Target, the Clp protease adapter ClpS from Prevotella: MPQQQSDIRQKTRYKKPRMYKVTMHNDNITTMEFVIKVLIEIFHRTPDDAEQLMLKIHHEGSAMIGVYTYDMARTKVRTVTLMAQEKGFPLKTTYEPE

Starting nanobody: EVQLAESGGGLVEPGGSLRLSCAASGRISSISYMGWGRQAPGKQRELVATINSGGGTYYVDSVKGRFTISRDNAKNTVYLQMNSLKPEDTAVYYCNAIRPSSSFGASSSWGQGTQVTVSS

Here is the predicted structure of the unmutated complex.
């Protein structure tokens, strides 16, 4: 009898690390220049991609920046938070299971 | 410091075309990007197209191949040529202009909007 649906989900869960979606959120204080810098330096986007993502967040309120393992997502979000705090910006990035 | 005036919206049948214009005035020398967003009834505003100071363009997938953004630097004006219009394109279209030092969410980088309605 079929164990396929149970086995498939179990194998997928065990073979793949749980991935986390990182989202960056719009605010009225952080500068667009700073957002582009973060996207390039922390998220390794090309300048053109960083511009595109910044504009998407501006137009739409938020955008998914990338999908990473837990440790990578946590480290990136923490680094962005510290960089923003140093400049006095309330830039919010979040991570959650995909 | 930057004033934006949109025009060119209207009512058009599916498959038709419209050309939107956005004239920028004021402190325009530092503008890095100009572009268009749209907001359909009951939906969030979405990015449609942008053009940077070097002429690089971007389009959201749903309009790629149908819409063309261009600019006339002498007139400080960007255009959105919208071809093969569909009912799903019905929205208020907003122009914006972006300076590097502008605050991320500042509403002053948006125009007043122009209505585009595509209906059979």
């Amino acid at each position: 009898m079929p164990q396929q649906q149970s086995d498939i989900r179990q194998k997928t869960r065990y073979k793949k690390p749980r991935m986390y979606k990182v989202t960056m959120h719009n605010d009225n204080i952080t500068t667009m220049e700073f957002v582009i810098k973060v996207l390039i330096e922390i998220f390794h986007r090309t300048p053109d991609d960083a511009e595109q993502l910044m504009l998407k967040i501006h137009h739409e309120g938020s955008a998914m920046i990338g999908v990473y393992t837990y440790d990578m997502a946590r480290t990136k979000v923490r680094t962005v938070t510290l960089m923003a705090q140093e400049k006095g910006f309330p830039l919010k990035t979040t991570y959650e299971p995909e | 410091e930057v004033q934006l005036a949109e025009s060119g919206g209207g009512l058009v049948e599916p498959g038709g075309s419209l050309r939107l214009s956005c004239a920028a005035s004021g402190r325009i020398s530092s503008i890095s990007y100009m572009g268009w967003g749209r907001q359909a009834p009951g939906k969030q505003r979405e990015l449609v197209a942008t053009i940077n100071s070097g002429g690089g363009t971007y389009y959201v997938d749903s309009v790629k191949g149908r819409f063309t953004i261009s600019r006339d630097n002498a007139k400080n004006t960007v255009y959105l040529q919208m071809n093969s219009l569909k009912p799903e394109d019905t929205a208020v279209y907003y122009c914006n202009a972006i300076r590097p030092s502008s605050s991320f969410g500042a509403s002053s980088s948006w125009g007043q909007g122009t209505q585009v309605t595509v209906s059979s």

The site on ClpS comprises a loop from Asn26 to Thr31, a helix carrying Met32, Glu33, Val35 and Ile36, and a helical stretch from Asp48 to Glu60. Numbering is sequential along each chain, with no antibody scheme. Mutated residues always belong to the nanobody, and the partners they touch belong to the target. All structures and outcomes here are computed, and none has been measured. Each mutant is compared with its parent, the best design so far.

The first mutant changes CDR3: Ile98 to Tyr, Phe104 to Asn and Gly105 to Thr. Ile98 touches target Met32 and His58, Phe104 nestles among Asn26, Thr30, Val35, Met54 and Ile57, and Gly105 pairs with the Asp27 backbone. The mutant ranks worse. It yields no reliable pose, though putting a polar residue in Phe104's largely hydrophobic pocket is a plausible cost.

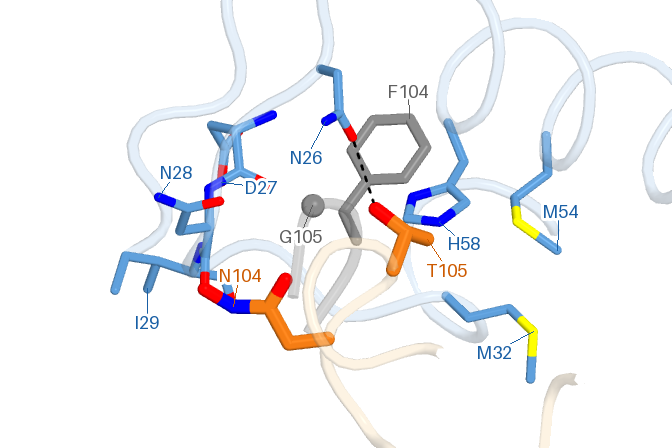
Phe104 to Asn and Gly105 to Thr near target Asn26, Asp27 and Met54, with old side chains gray, new ones orange and target residues blue. Only one of the repeated predictions is pictured each time, with dashes for its possible hydrogen bonds; the text follows the consensus of the predictions, so the two can differ.

Next come Tyr33 to Ala, Ser103 to Arg and Gly105 to Leu. Tyr33, in CDR1, lies against target Glu51, Met54 and Leu55, while Ser103 and Gly105 hydrogen-bond to the loop backbone. The ranking is about unchanged. Ala33 keeps only Glu51, Arg103 meets Thr31, and Leu105 reaches Asn26, Val35 and Met54 as the nanobody's Phe104 gives up some packing. Gains and losses may cancel.

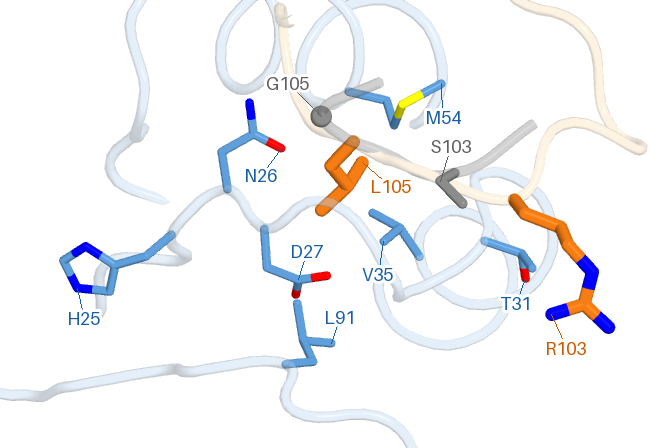
Gly105 to Leu and Ser103 to Arg near target Asn26, Thr31, Val35 and Met54.

Gly105 to Ala alone alters the residue paired with target Asp27. This mutant performs much like the parent in silico. Ala105 trades that backbone bond for contact with Asn28, apparently an even exchange.

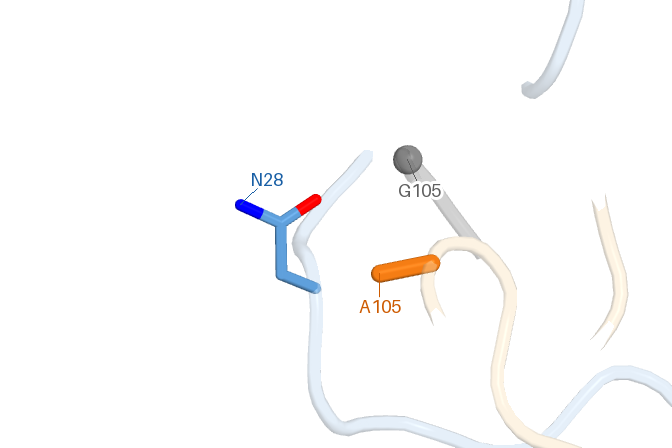
Gly105 to Ala beside target Asn28, with the parent overlaid on the new pose.

Ile98 to Tyr alone enlarges the side chain resting on target Met32 and His58. It ranks level with the parent. The ring keeps both partners and hydrogen-bonds to His58, which suggests that the first mutant's trouble lies at nanobody position 104 or 105.

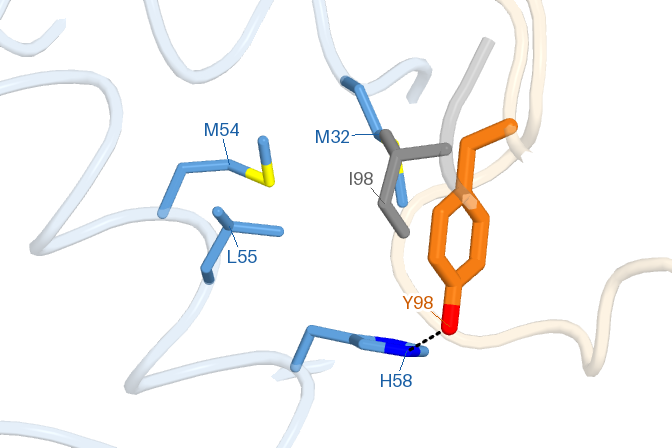
Ile98 to Tyr near target Met32 and His58.

Another CDR3 mutant combines Asn96 to Tyr, Ser103 to Phe and Ser109 to Trp. Asn96 touches target His59, Ser103 touches Asn28 and Ile29, and Ser109 has no lasting partner. The result is a poorer predicted binder. Three new aromatics may be too bulky, but the pose is too uncertain to tell.

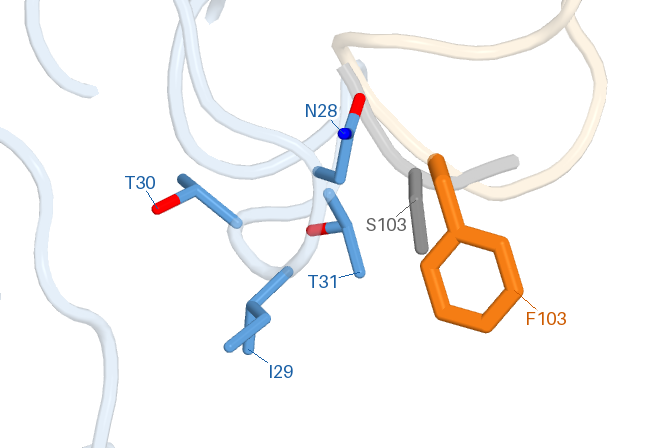
Ser103 to Phe beside target Asn28 through Thr31.

In CDR2, Tyr58 to Leu replaces a ring lying against target Gln52. The ranking hardly moves. Leucine also reaches Gln52, so the ring seems dispensable in this parent, which is still the starting design.

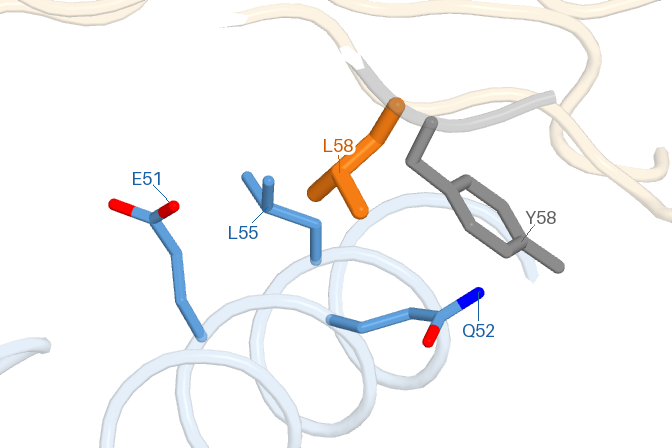
Tyr58 to Leu near target Glu51, Gln52 and Leu55.

Pro100 to Ala changes a CDR3 residue with no persistent target contact. It outperforms the parent in silico and is carried forward. Ala100 has no steady partner here either, so its contacts don't explain the gain. Removing proline frees a backbone NH and may let the loop settle differently.

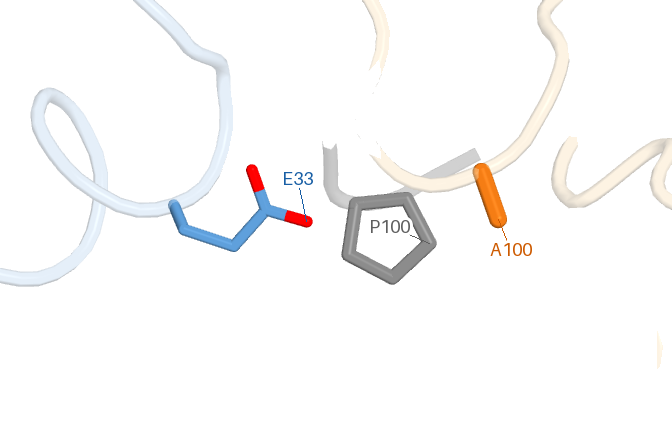
Pro100 to Ala near target Glu33.

On that background come Asn52 to Ser, Gly56 to Val and Phe104 to Ile. Asn52 hydrogen-bonds to target Glu51, Gly56 has no regular partner, and Phe104 fills the pocket by Val35 and Met54. The mutant ranks better and becomes the parent. Ser52 keeps the Glu51 bond, Val56 covers Asp48, Glu51 and Gln52, and Ile104 holds the pocket with its backbone bonds to Thr30 and His58 intact. Elsewhere on the nanobody, Thr50 gains a hydrogen bond to His59, and Tyr58 leaves Gln52 for the helix's far end. A closer CDR2 fit may be the reason, but no single mutation can be credited.

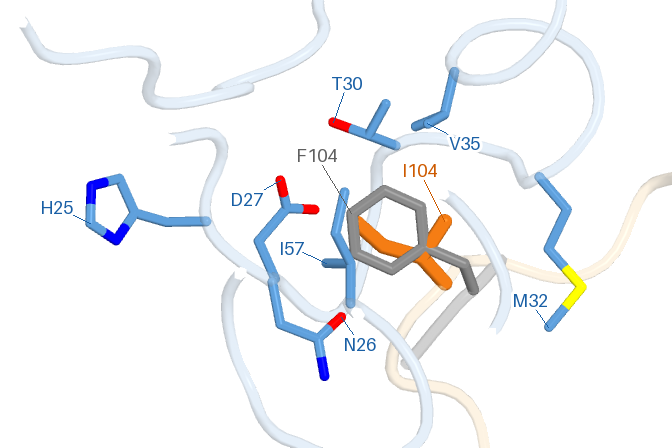
Phe104 to Ile among target Asn26, Thr30, Met32, Val35 and Ile57.

Ser101 to Leu, Ser102 to Leu and Ser103 to Asn follow. Ser101 grazes target Thr31 and Glu33, Ser102 pairs with the Met32 backbone, and Ser103 bonds to that of Asn28. This mutant ranks far worse. Those contacts all survive, but the nanobody's Ala100 loses a backbone bond that it makes to Glu33 in the parent. Larger side chains may distort the loop without adding useful packing.

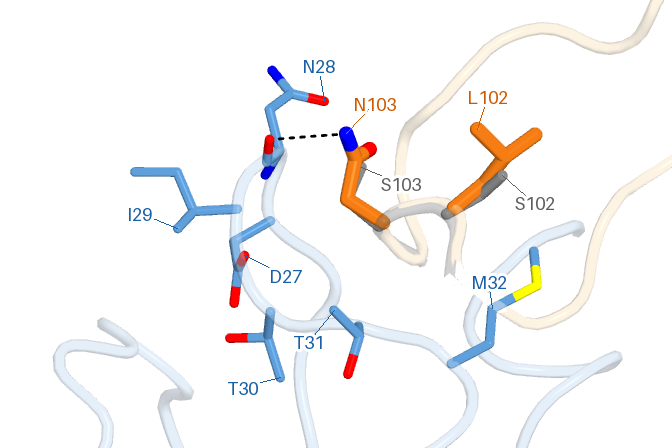
Ser103 to Asn and Ser102 to Leu along target Asp27 through Met32.

The next set is Thr50 to Asn, Tyr58 to Val and Ile104 to Thr. Thr50 touches target Leu55 and His59, Tyr58 spans Leu55, Lys56, His59 and Glu60, and Ile104 occupies the pocket. In silico, the mutant underperforms by a wide margin. The pose shifts: Asn50 still bonds to His59, but Val58 sits on Gln52 and Leu55, and Thr104 merely brushes Ile29. As with Asn104, lost hydrophobic anchoring is a likely contributor, though it is not isolated.

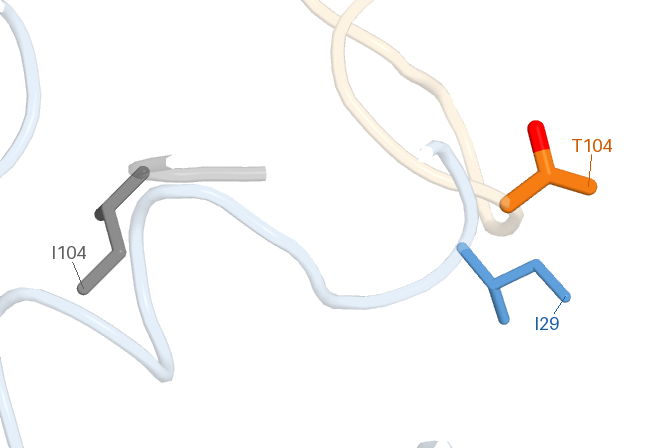
Ile104 to Thr near target Ile29, with the parent overlaid on the new pose.

Gly54 to Asn adds a side chain at a CDR2 position that makes no steady contact. It ranks about the same and is not kept. Asn54 only skims target Glu51, probably too lightly to matter.

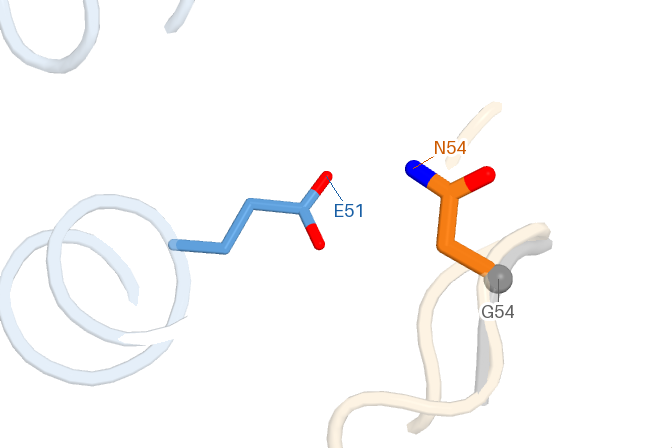
Gly54 to Asn near target Glu51.

Thr57 to Ser comes paired with Tyr58 to Asn. The Thr57 backbone bonds to target Gln52, while Tyr58 lies along the helix and hydrogen-bonds to Glu60. Predicted binding is much poorer. Ser57 disengages, Asn58 reaches only Gln52, and the nanobody's Thr50 loses its His59 bond. Tyr58, replaceable by leucine at the start, seems to matter more in its new location.

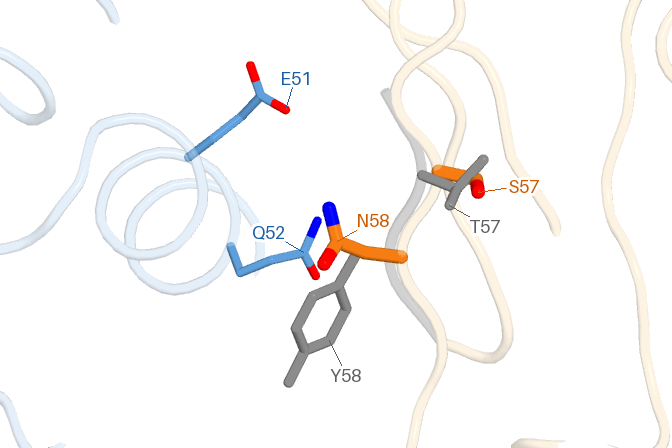
Tyr58 to Asn and Thr57 to Ser near target Glu51 and Gln52, with the parent overlaid on the new pose.

Tyr58 to Arg, Ser101 to Arg and Ser102 to Arg replace the ring beside target Leu55 and Glu60 and the serines beside Thr31 through Glu33. The mutant ranks far below the parent. Arg58 forms a salt bridge with Asp48, while the other arginines add no contacts. Charge pairing apparently fails to make up for leaving the helix's far end, although crowding in CDR3 could also contribute.

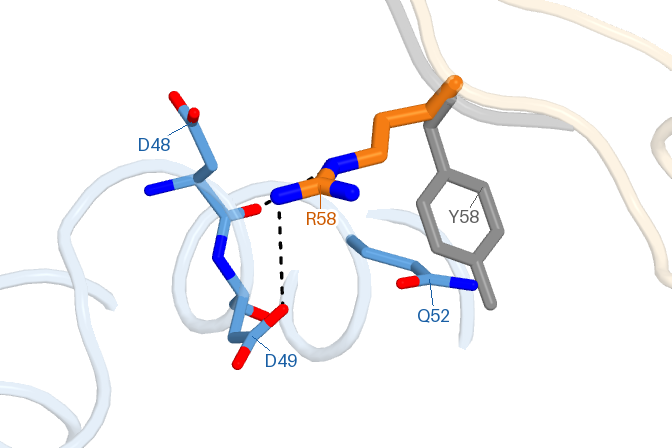
Tyr58 to Arg near target Asp48, Asp49 and Gln52, with the parent overlaid on the new pose.

Tyr33 to Phe and Thr50 to Leu each remove a hydroxyl. Tyr33 hydrogen-bonds to target Glu51 and touches Met32, Met54 and Leu55, while Thr50 bonds to His59. The pair underperforms badly in silico. Both bonds disappear, leaving Phe33 on Met54 and Leu55 and Leu50 on Leu55 alone. From this mutant, either loss could be responsible.

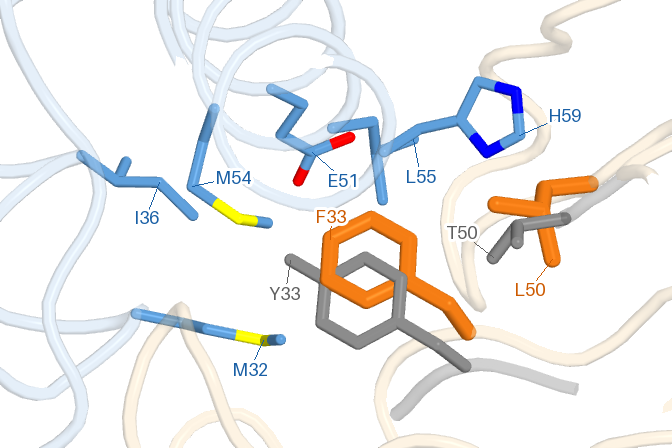
Tyr33 to Phe and Thr50 to Leu near target Glu51, Met54, Leu55 and His59.

Ser103 to Pro changes a residue that rests on target Asn28 and Ile29 and bonds to the Asn28 backbone. The mutant is a better predicted binder and takes over as parent. Proline gives up that bond but keeps the packing, and the nanobody's Ala100 gains a backbone bond to Met32. The ring may hold CDR3 in a shape that suits the target loop.

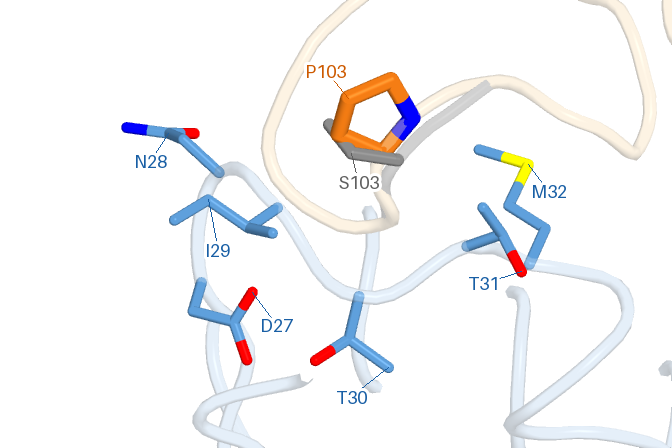
Ser103 to Pro beside target Asn28, Ile29 and Met32.

Val56 to Ala is then combined with Ser102 to Pro. Val56 covers target Asp48, Glu51 and Gln52, and Ser102 pairs with the Met32 backbone. The ranking falls sharply. Pro102 keeps that pairing, but Ala56 scarcely reaches Glu51, and the nanobody loses the bonds from Ser52 to Glu51 and from Ala100 to Met32 and Glu33. Both CDRs seem to fit less well.

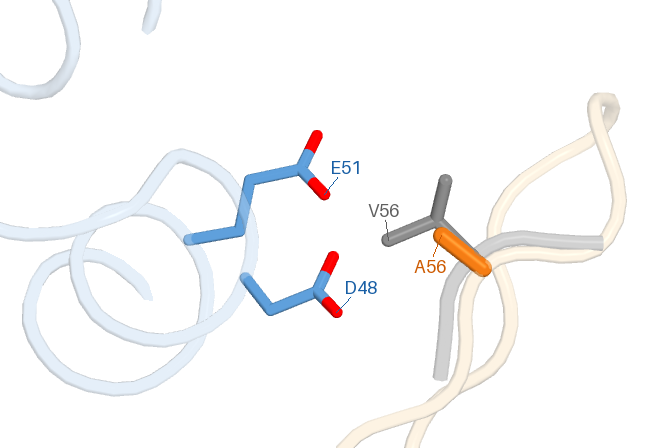
Val56 to Ala near target Asp48 and Glu51, with the parent overlaid on the new pose.

Tyr33 to Phe returns, now with Ala106 to Ser. Tyr33 bonds to target Glu51 and lies on Met32, Met54 and Leu55, while Ala106 grazes Asn28 and His58. This mutant ranks better, and both mutations are kept. Phe33 drops Glu51 but retains the hydrophobic partners, and Ser106 stays peripheral, so the contacts don't explain the gain. The result does point to Thr50 to Leu as the likelier problem in the earlier Phe33 mutant.

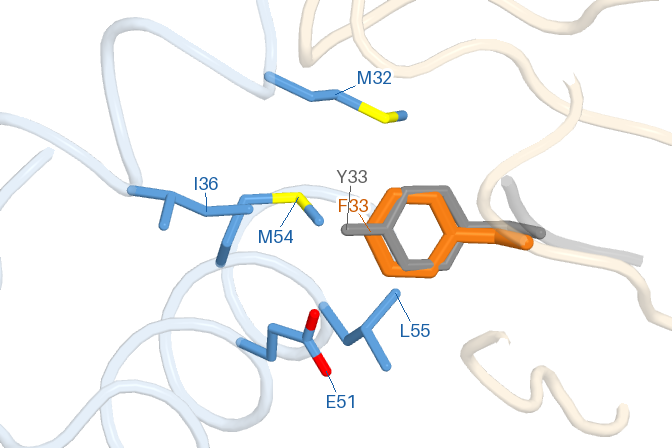
Tyr33 to Phe near target Met32, Glu51, Met54 and Leu55.

That mutant is the best overall and ranks far better than the start. It carries Tyr33 to Phe, Asn52 to Ser, Gly56 to Val, Pro100 to Ala, Ser103 to Pro, Phe104 to Ile and Ala106 to Ser.

Final nanobody: EVQLAESGGGLVEPGGSLRLSCAASGRISSISFMGWGRQAPGKQRELVATISSGGVTYYVDSVKGRFTISRDNAKNTVYLQMNSLKPEDTAVYYCNAIRASSPIGSSSSWGQGTQVTVSS

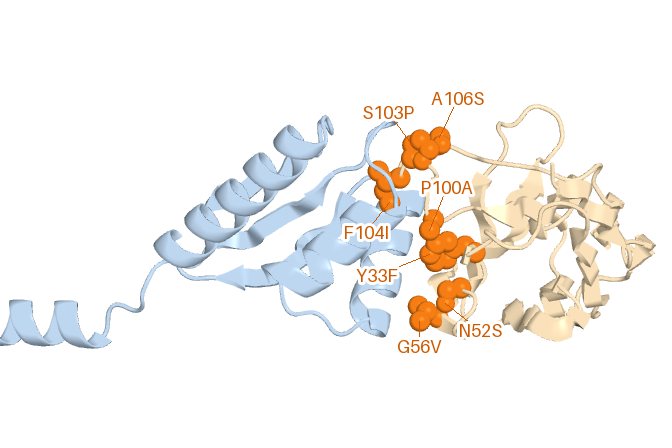
The final complex, with the target pale blue, the nanobody pale orange and side chains that differ from the start as orange spheres.

For this target, the predictions favor a CDR3 that pairs backbone to backbone with ClpS Asp27, Thr30, Met32 and Glu33, and places a hydrophobic residue such as Ile104 against Val35 and Met54. Ala100 and Pro103 have the clearest support, since each improves the ranking as a single mutation. Along the target helix, the favored nanobody has an aromatic at 33 over Met54 and Leu55, a small polar Ser52 bonding to Glu51, and the branched Val56 by Asp48 and Gln52. Thr50 bonds to His59, framework Leu47 rests on His58 and His59, and Tyr58 stretches to Glu60.

The predictions disfavor polar residues at nanobody position 104, bulky ones at 101 and 102, proline at 102, a smaller residue at 56, and replacing Thr50 or Tyr58 once they engage the end of the helix. These cautions all come from combined mutations, so each is an inference about the individual position.